# Designing a minibinder against an oyster TIR domain-containing protein

The target is a TIR domain-containing protein from Ostreidae.

Target sequence: MDNQINQYDAYVIAGDTEEDKLFLETMKSNLESSAFNLRLYIKSRDGPGDFDHQKESEIIMNSCEKIIVVLSRDFTQNEQCMYLLRVAISKSPGFHLRHIIPIHREECLAPSCIRFLTANDYTKEDIRTWFWPRVAACFKKNVINIRTAKKNLPAVVCLPDIIVDSFSSEKQQEWRNN

Starting binder: GLISEEELLRELRRFMREQIEDYDDPYEAFQRFANKMDELYYKLKAAGGSPEEMQKFKQEMLQLFMEFMKEMQKRQQ

Co-folded model of the target and the binder:
Amino acid sequence: MDNQINQYDAYVIAGDTEEDKLFLETMKSNLESSAFNLRLYIKSRDGPGDFDHQKESEIIMNSCEKIIVVLSRDFTQNEQCMYLLRVAISKSPGFHLRHIIPIHREECLAPSCIRFLTANDYTKEDIRTWFWPRVAACFKKNVINIRTAKKNLPAVVCLPDIIVDSFSSEKQQEWRNN
Amino acid sequence: GLISEEELLRELRRFMREQIEDYDDPYEAFQRFANKMDELYYKLKAAGGSPEEMQKFKQEMLQLFMEFMKEMQKRQQ
Repeated sequence: MDNQINQYDAYVIAGDTEEDKLFLETMKSNLESSAFNLRLYIKSRDGPGDFDHQKESEIIMNSCEKIIVVLSRDFTQNEQCMYLLRVAISKSPGFHLRHIIPIHREECLAPSCIRFLTANDYTKEDIRTWFWPRVAACFKKNVINIRTAKKNLPAVVCLPDIIVDSFSSEKQQEWRNN
Repeated sequence: GLISEEELLRELRRFMREQIEDYDDPYEAFQRFANKMDELYYKLKAAGGSPEEMQKFKQEMLQLFMEFMKEMQKRQQ
């Protein structure tokens, strides 16, 4: 049952360290870009001046498709982050927690309650090129749900020209023979 | 034959077709595709790909990932 129109694609749970703030700027520049056009809720930008447990919980529960969890060595010691994470876990009954997208911005141990989830590892510089597309692929806006998805996904500007060249009949024959 | 960028891109494109033809959960299909890209990157690097070859390979794989997203969108129309 997925008839809700969410104001945000993701609620972002992140700490308040300088490293967290820098990572959030990188996240915004990629995920909110025209390539993915995601609508992120970031409490320092979009929330009230003072932290409001009830309002933030309401946004998580009622206004977001997914929850991005930016993990760091300091995450579990941040009481606001842990509170918001527990709210996020309670959002969906069941044990799959597909609405939670863990991201390691640095090497760290995830909180035990989500440690079983496959996390997105930003520390792997060599393969970082597809990190943000990988995260974006978790959202309905960038993925078509077979039974209920809308057809209006964001286009990637550089994709069509190069993909067309890769699908030429000559290249298709070569690929089939291997 | 020896491991080459072209051979690995052919493998990735075959994998893309398999995911498109037999997907039951598009989110899982995209994650499997991204994991395959990780694998192939490190395979080429271990085979001695130069920095220039590795950078070109990364961009080509990224383009295939974005193609995969577009093809999945077409399937829903």

All structures and outcomes here come from computation, not from laboratory measurement.

## Round 1: E67Q

What happens when E67Q removes a negative charge from helix 3 of the starting binder?

Result: The replacement is predicted to be harmful and is dropped. Neither side chain makes a lasting contact with the target. The binder shifts and its M66 loses contact with target F36, but the contacts at position 67 do not explain why.

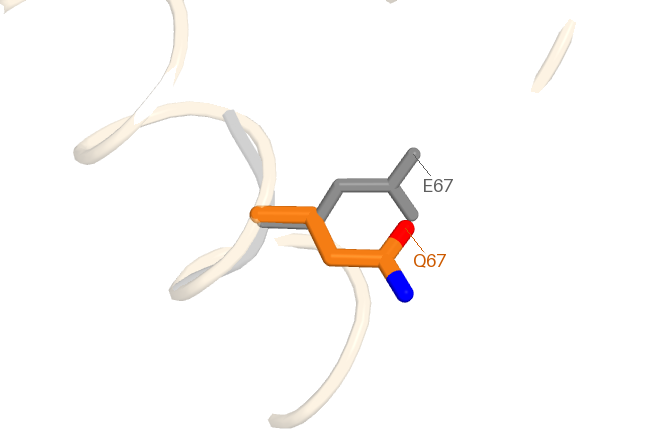
The binder's E67Q site, with the old side chain gray and the new one orange; target residues, blue in close-ups, are too distant to appear here. The close-ups each come from a single predicted structure, whose polar contacts are dashed; the text counts only contacts that most of the models share.

## Round 2: A34L

How does the starting binder respond to a larger side chain in helix 2, A34L?

Result: It comes out behind in the prediction, so alanine stays. Binder A34 rests against target R134, and leucine reaches target W130 as well. However, the binder moves: its L62 leaves target W130, and its F65 leaves target P133 and R134. The added bulk probably costs more packing than it supplies.

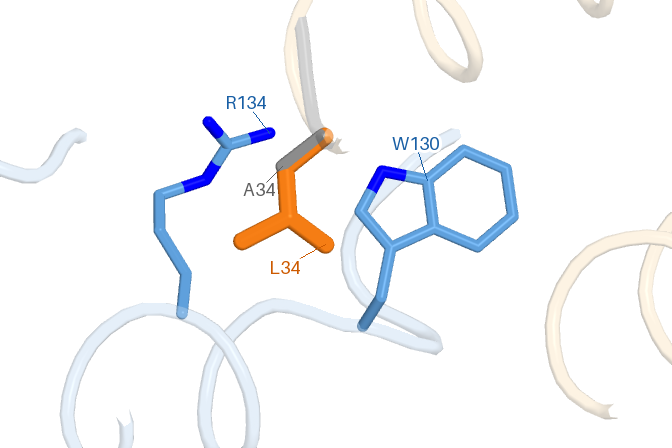
Binder replacement A34L beside target W130 and R134.

## Round 3: Y27E

What follows when Y27E exchanges an aromatic ring for an acid early in the binder's helix 2?

Result: The change is predicted to be harmless but no real gain, and the starting design remains the current lead. Tyrosine lies against target C138 and V143. Glutamate keeps C138, gives up V143 and forms salt bridges with target K66 and R98. Charge pairing seems roughly to repay the lost packing.

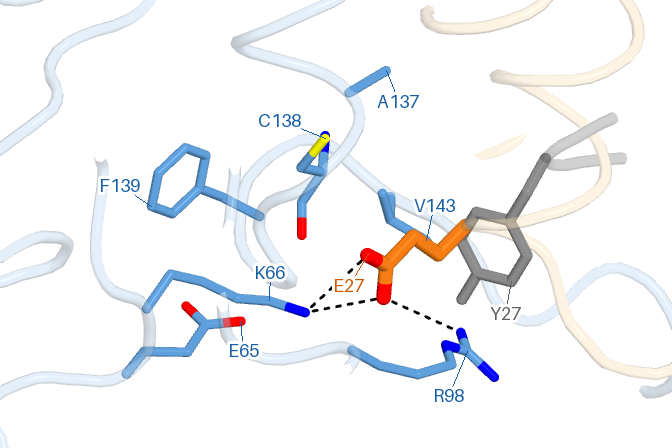
Binder replacement Y27E among target residues including K66, R98, C138 and V143.

## Round 4: K58R

Does it matter if K58R substitutes one positive residue for another in the binder's helix 3?

Result: The prediction is about level, and lysine is retained. Binder K58 hydrogen bonds to target T129 and the backbone of target D126, and lies along target W130. Arginine loses those bonds but rests against T129 and W130, suggesting that a long side chain can serve here through packing.

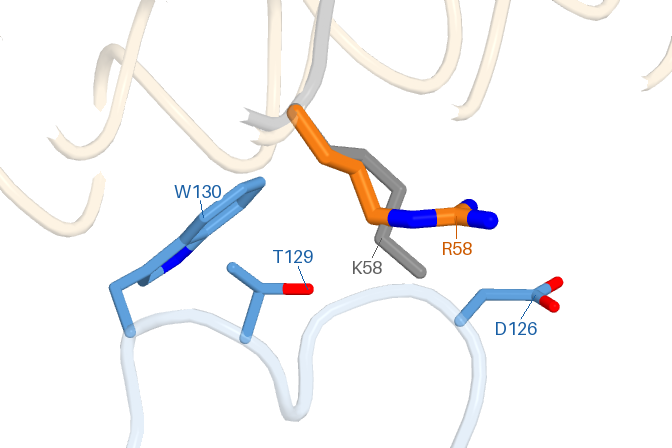
Binder replacement K58R with target D126, T129 and W130.

## Round 5: Y27E, E60Q and K70A

How does the binder fare when Y27E is joined by E60Q and K70A, both in helix 3?

Result: The combination is predicted to be helpful and becomes the current lead, with all three replacements carried forward. Binder E27 again pairs with target K66 and R98 and touches C138, despite the like charge of target E65 nearby. Binder E60 and K70 have no stable partners, whereas in the shifted complex Q60 meets target F167 and A70 meets target I146. Since Y27E alone is neutral, the gain seems to need at least one helix 3 change, but neither is isolated.

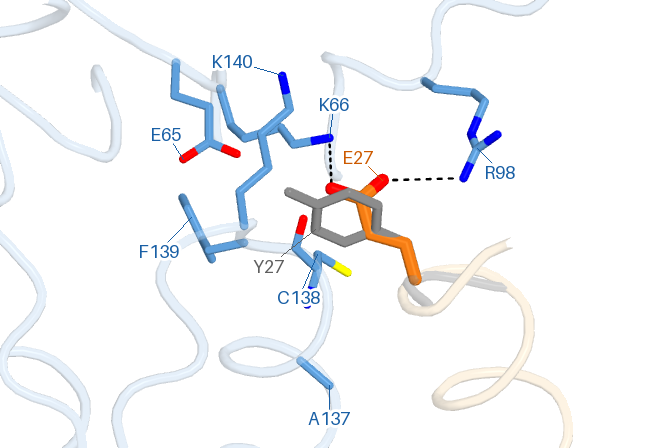
Binder replacement Y27E, with target neighbours including E65, K66, R98 and C138.

## Round 6: Q31I

What does Q31I, a polar-to-hydrophobic replacement in helix 2, do to the current lead?

Result: The variant is expected to be a weaker binder and is set aside. Binder Q31 hydrogen bonds to the backbone of target R134. Isoleucine's side chain cannot make that bond and finds no consistent contact in exchange, which likely accounts for the loss.

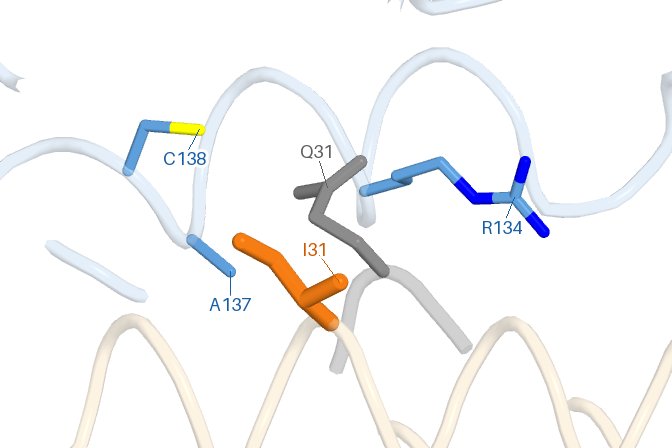
Binder replacement Q31I near target R134, A137 and C138.

## Round 7: F30Y, Y41A and M61W

What is the effect of F30Y and Y41A in the binder's helix 2, together with M61W in helix 3?

Result: This set is predicted to be very harmful, and none of it is kept. In the current lead, F30 touches target A137, Y41 covers target D126, I127 and W130, and M61 also meets W130. The variant cannot be placed reliably, so its contacts are unknown. Reshaping the packing around W130 may be responsible, but no single replacement can be blamed.

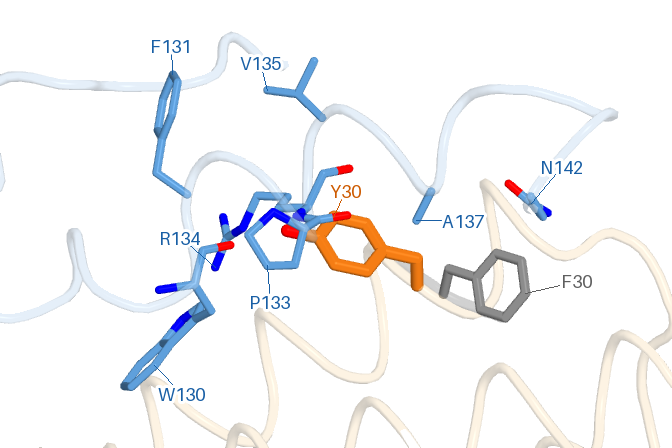
Binder replacement F30Y, with target residues including W130, P133, R134 and A137.

## Round 8: K58R

How does K58R behave in a binder that now carries E27, Q60 and A70?

Result: Once more it is predicted to be harmless, with no advantage, and the current lead stands. As in round 4, arginine lies against target T129 and W130 without lysine's hydrogen bonds to T129 and the D126 backbone. Those bonds appear dispensable in both settings.

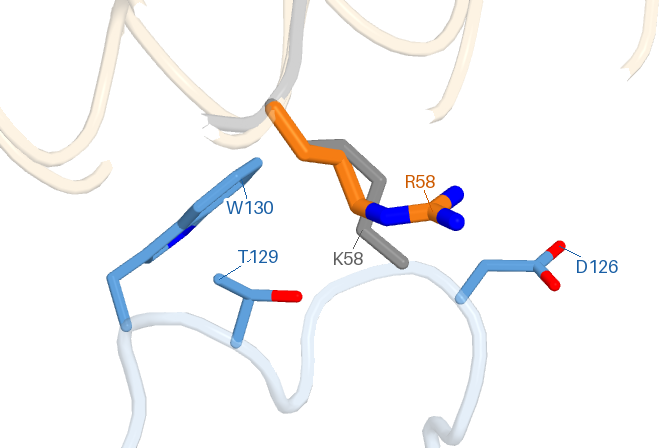
Target D126, T129 and W130 around binder replacement K58R.

## Round 9: D25G, Q59M and M61F

What comes of combining D25G, in the binder loop before helix 2, with Q59M and M61F in helix 3?

Result: The variant comes out far behind in the prediction and is discarded. Beforehand, binder D25 forms a salt bridge with target R98, Q59 only grazes target T129 and I162, and M61 sits against target W130. Afterwards there is no trustworthy model of the complex. Glycine removes a charge and may loosen the loop, while a rigid ring may fit less well than methionine; these possibilities cannot be separated.

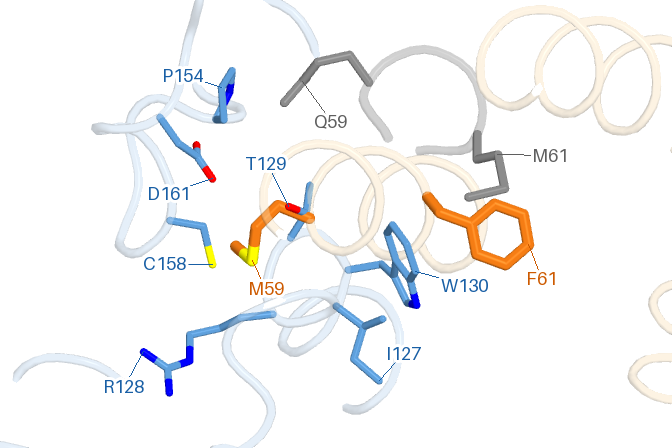
Binder replacements Q59M and M61F, with target residues including T129, W130 and P154.

## Round 10: Y41I

How does the current lead respond when Y41I puts a smaller, branched side chain in helix 2?

Result: The variant is expected to be a stronger binder and takes over as the current lead. Tyrosine spans target D126, I127 and W130, while isoleucine touches only W130. As the binder shifts, its K45 gains packing against target D126, and its K58 trades hydrogen bonds for packing at target D126 and T129. A compact hydrophobic residue may let these neighbours settle more comfortably.

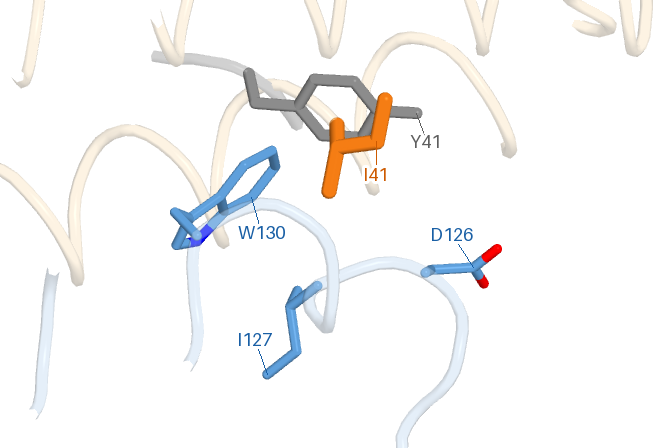
Binder replacement Y41I facing target D126, I127 and W130.

## Round 11: M16R, P26S and K58R

What happens with a replacement in each binder helix: M16R in helix 1, P26S in helix 2 and K58R in helix 3?

Result: Together they are predicted to be very harmful and are not adopted. Binder M16 and P26 have no regular target partners, while K58 lies against target D126, T129 and W130. No dependable arrangement emerges for the variant. K58R is neutral in earlier designs, which casts suspicion on the other two without settling the matter.

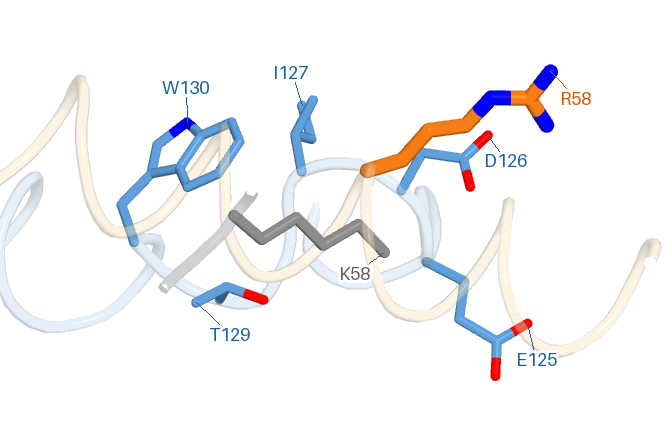
Binder replacement K58R, with target residues including D126, T129 and W130.

## Round 12: P26S

What does P26S do to the current lead by itself?

Result: It falls far behind in the prediction, so proline stays. Although binder P26 holds no persistent target contact, serine leaves the binder's placement uncertain. Proline restricts the backbone and often suits the start of a helix, so it may position the neighbouring binder acids D25 and E27. Whatever the mechanism, this replacement could account for round 11.

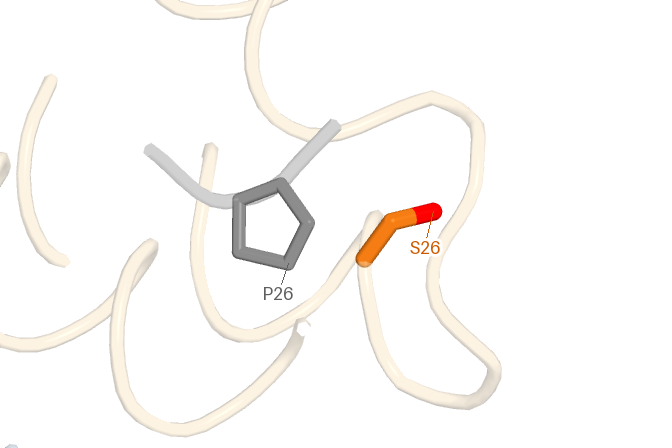
Binder replacement P26S, with no target residue near enough to draw.

## Round 13: E27D, A34S and K56R

How do E27D and A34S in the binder's helix 2 fare alongside K56R in helix 3?

Result: A weaker binder is predicted, and the current lead is unchanged. Binder E27 pairs with target K66 and R98 and touches C138, whereas the shorter aspartate merely brushes target A137 and K140. Binder S34 keeps alanine's backbone hydrogen bond to target R134 and replaces its packing with a side-chain hydrogen bond. Position 56 stays unengaged. The lost salt bridges are a plausible cause, though E27D is not tested alone.

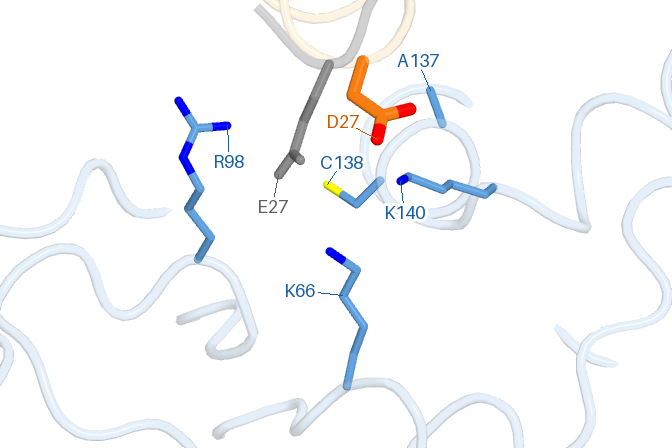
Binder replacement E27D with target K66, R98, A137, C138 and K140.

## Round 14: K74A

Does trimming a lysine near the end of the binder's helix 3, K74A, make a difference?

Result: The two designs come out about even in the prediction, and K74 remains. Neither lysine nor alanine engages the target consistently, so this side chain probably contributes little to the interface.

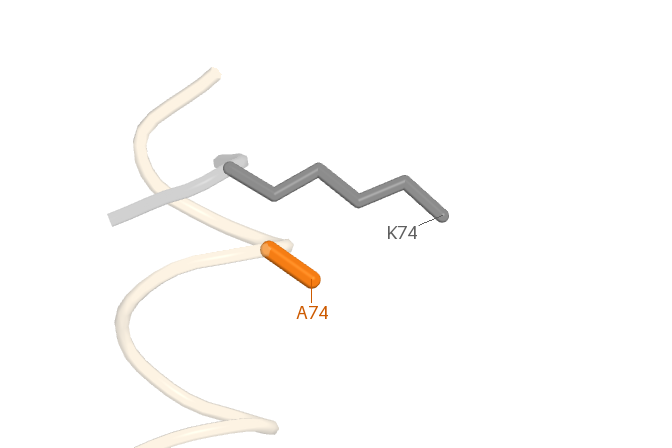
Binder replacement K74A, with no target residue within drawing range.

## Round 15: Q55E

What follows when Q55E adds a negative charge to the binder's helix 3?

Result: The replacement is predicted to be neutral and is not carried forward. Neither residue has a steady partner on the target. The binder shifts and its Q73 loses a hydrogen bond to the backbone of target N142, apparently at little cost.

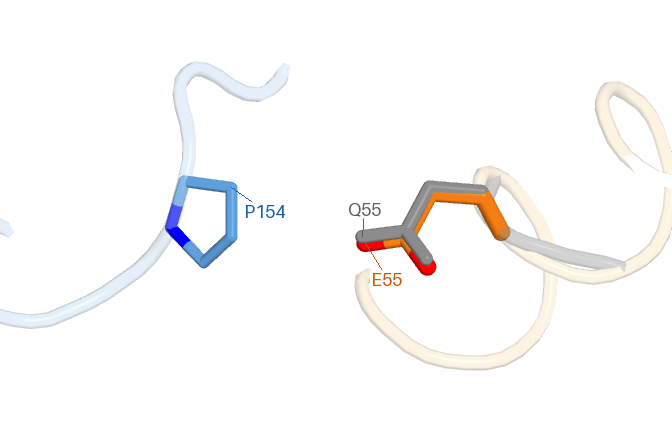
Binder replacement Q55E near target P154.

## Round 16: A34F, L62Y and Q63R

How does the current lead take three larger side chains, A34F in helix 2 and L62Y and Q63R in helix 3?

Result: The variant is expected to be a much weaker binder and is rejected. Binder F34 retains alanine's contacts with target R134 and adds W130 and P133. Binder L62 nestles among target T129, W130, P133 and L153, but tyrosine only skims P133, P154 and A155. Position 63, previously free, just reaches target V164 and D165.

Some contacts form elsewhere, including binder F30 with target V143, yet binder F65 loses target P133 and R134, as it does with A34L. Crowding at position 34 and lost packing at 62 are both plausible contributors.

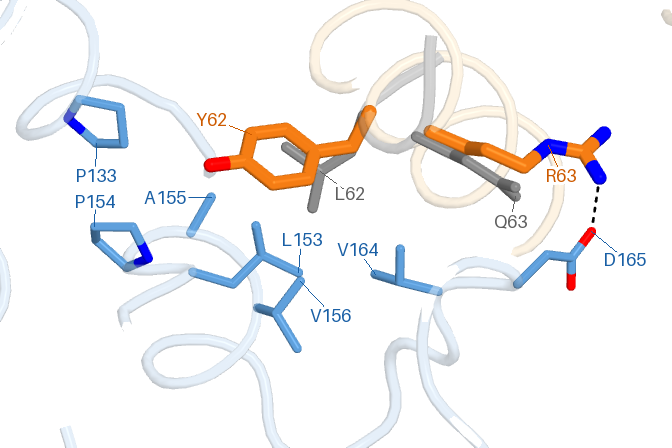
Binder replacements L62Y and Q63R, with target residues including P133, L153, P154, V164 and D165.

## Round 17: E67Q

What does the helix 3 replacement E67Q do when made in the current lead?

Result: Here it is predicted to be harmless, though without benefit, and E67 is kept. Glutamine touches target L159 where glutamate has no lasting contact, while binder Q73 loses its hydrogen bond to the backbone of target N142. The contrast with round 1 suggests that a replacement's effect depends on the surrounding design.

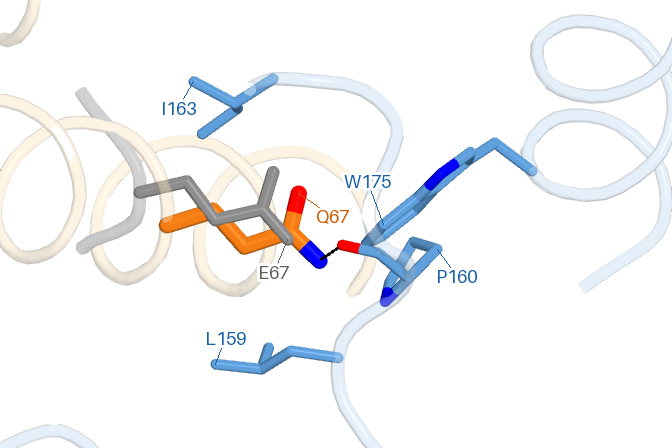
Binder replacement E67Q with target L159, P160, I163 and W175.

## The overall lead

The best design is the one from round 10. It carries Y27E, Y41I, E60Q and K70A, comes out ahead of the starting binder in the prediction, and has a confidently modelled interface.

Final sequence: GLISEEELLRELRRFMREQIEDYDDPEEAFQRFANKMDELIYKLKAAGGSPEEMQKFKQQMLQLFMEFMAEMQKRQQ

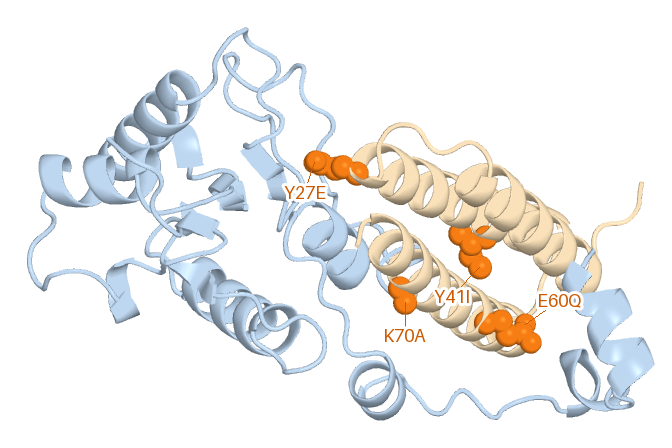
The whole final complex, with the target pale blue, the binder pale orange and side chains that differ from the start as orange spheres.

## What this target wants from a binder

The predictions favor a closely fitted hydrophobic face on binder helices 2 and 3. Binder M37, I41, M61 and L62 gather around target W130, with isoleucine preferred to tyrosine at 41. Binder F65 covers target P133 and R134, and binder F30, M66, M69 and A70 extend the surface over target A137, I144 and I146. Position 58 accepts either lysine or arginine.

Around that face, the favored design supplies matching polar groups. Binder D25 pairs with target R98, E27 with target K66 and R98, D38 with target R134, and K45 with target D126. Tyrosine does about as well as glutamate at 27 in the starting design. Glutamine at binder position 31 offers a hydrogen bond to the target backbone, small alanine suits 34, and proline is strongly preferred to serine at 26 despite lacking a steady contact.

The predictions argue against P26S, Q31I and added bulk at 34. Shortening E27, removing the D25 charge and placing aromatic rings at 61 or 62 also deserve caution, although these fare poorly in combinations and are never tested alone. Overall, the predictions favor side chains that preserve their neighbours' packing over those that simply touch more of the target.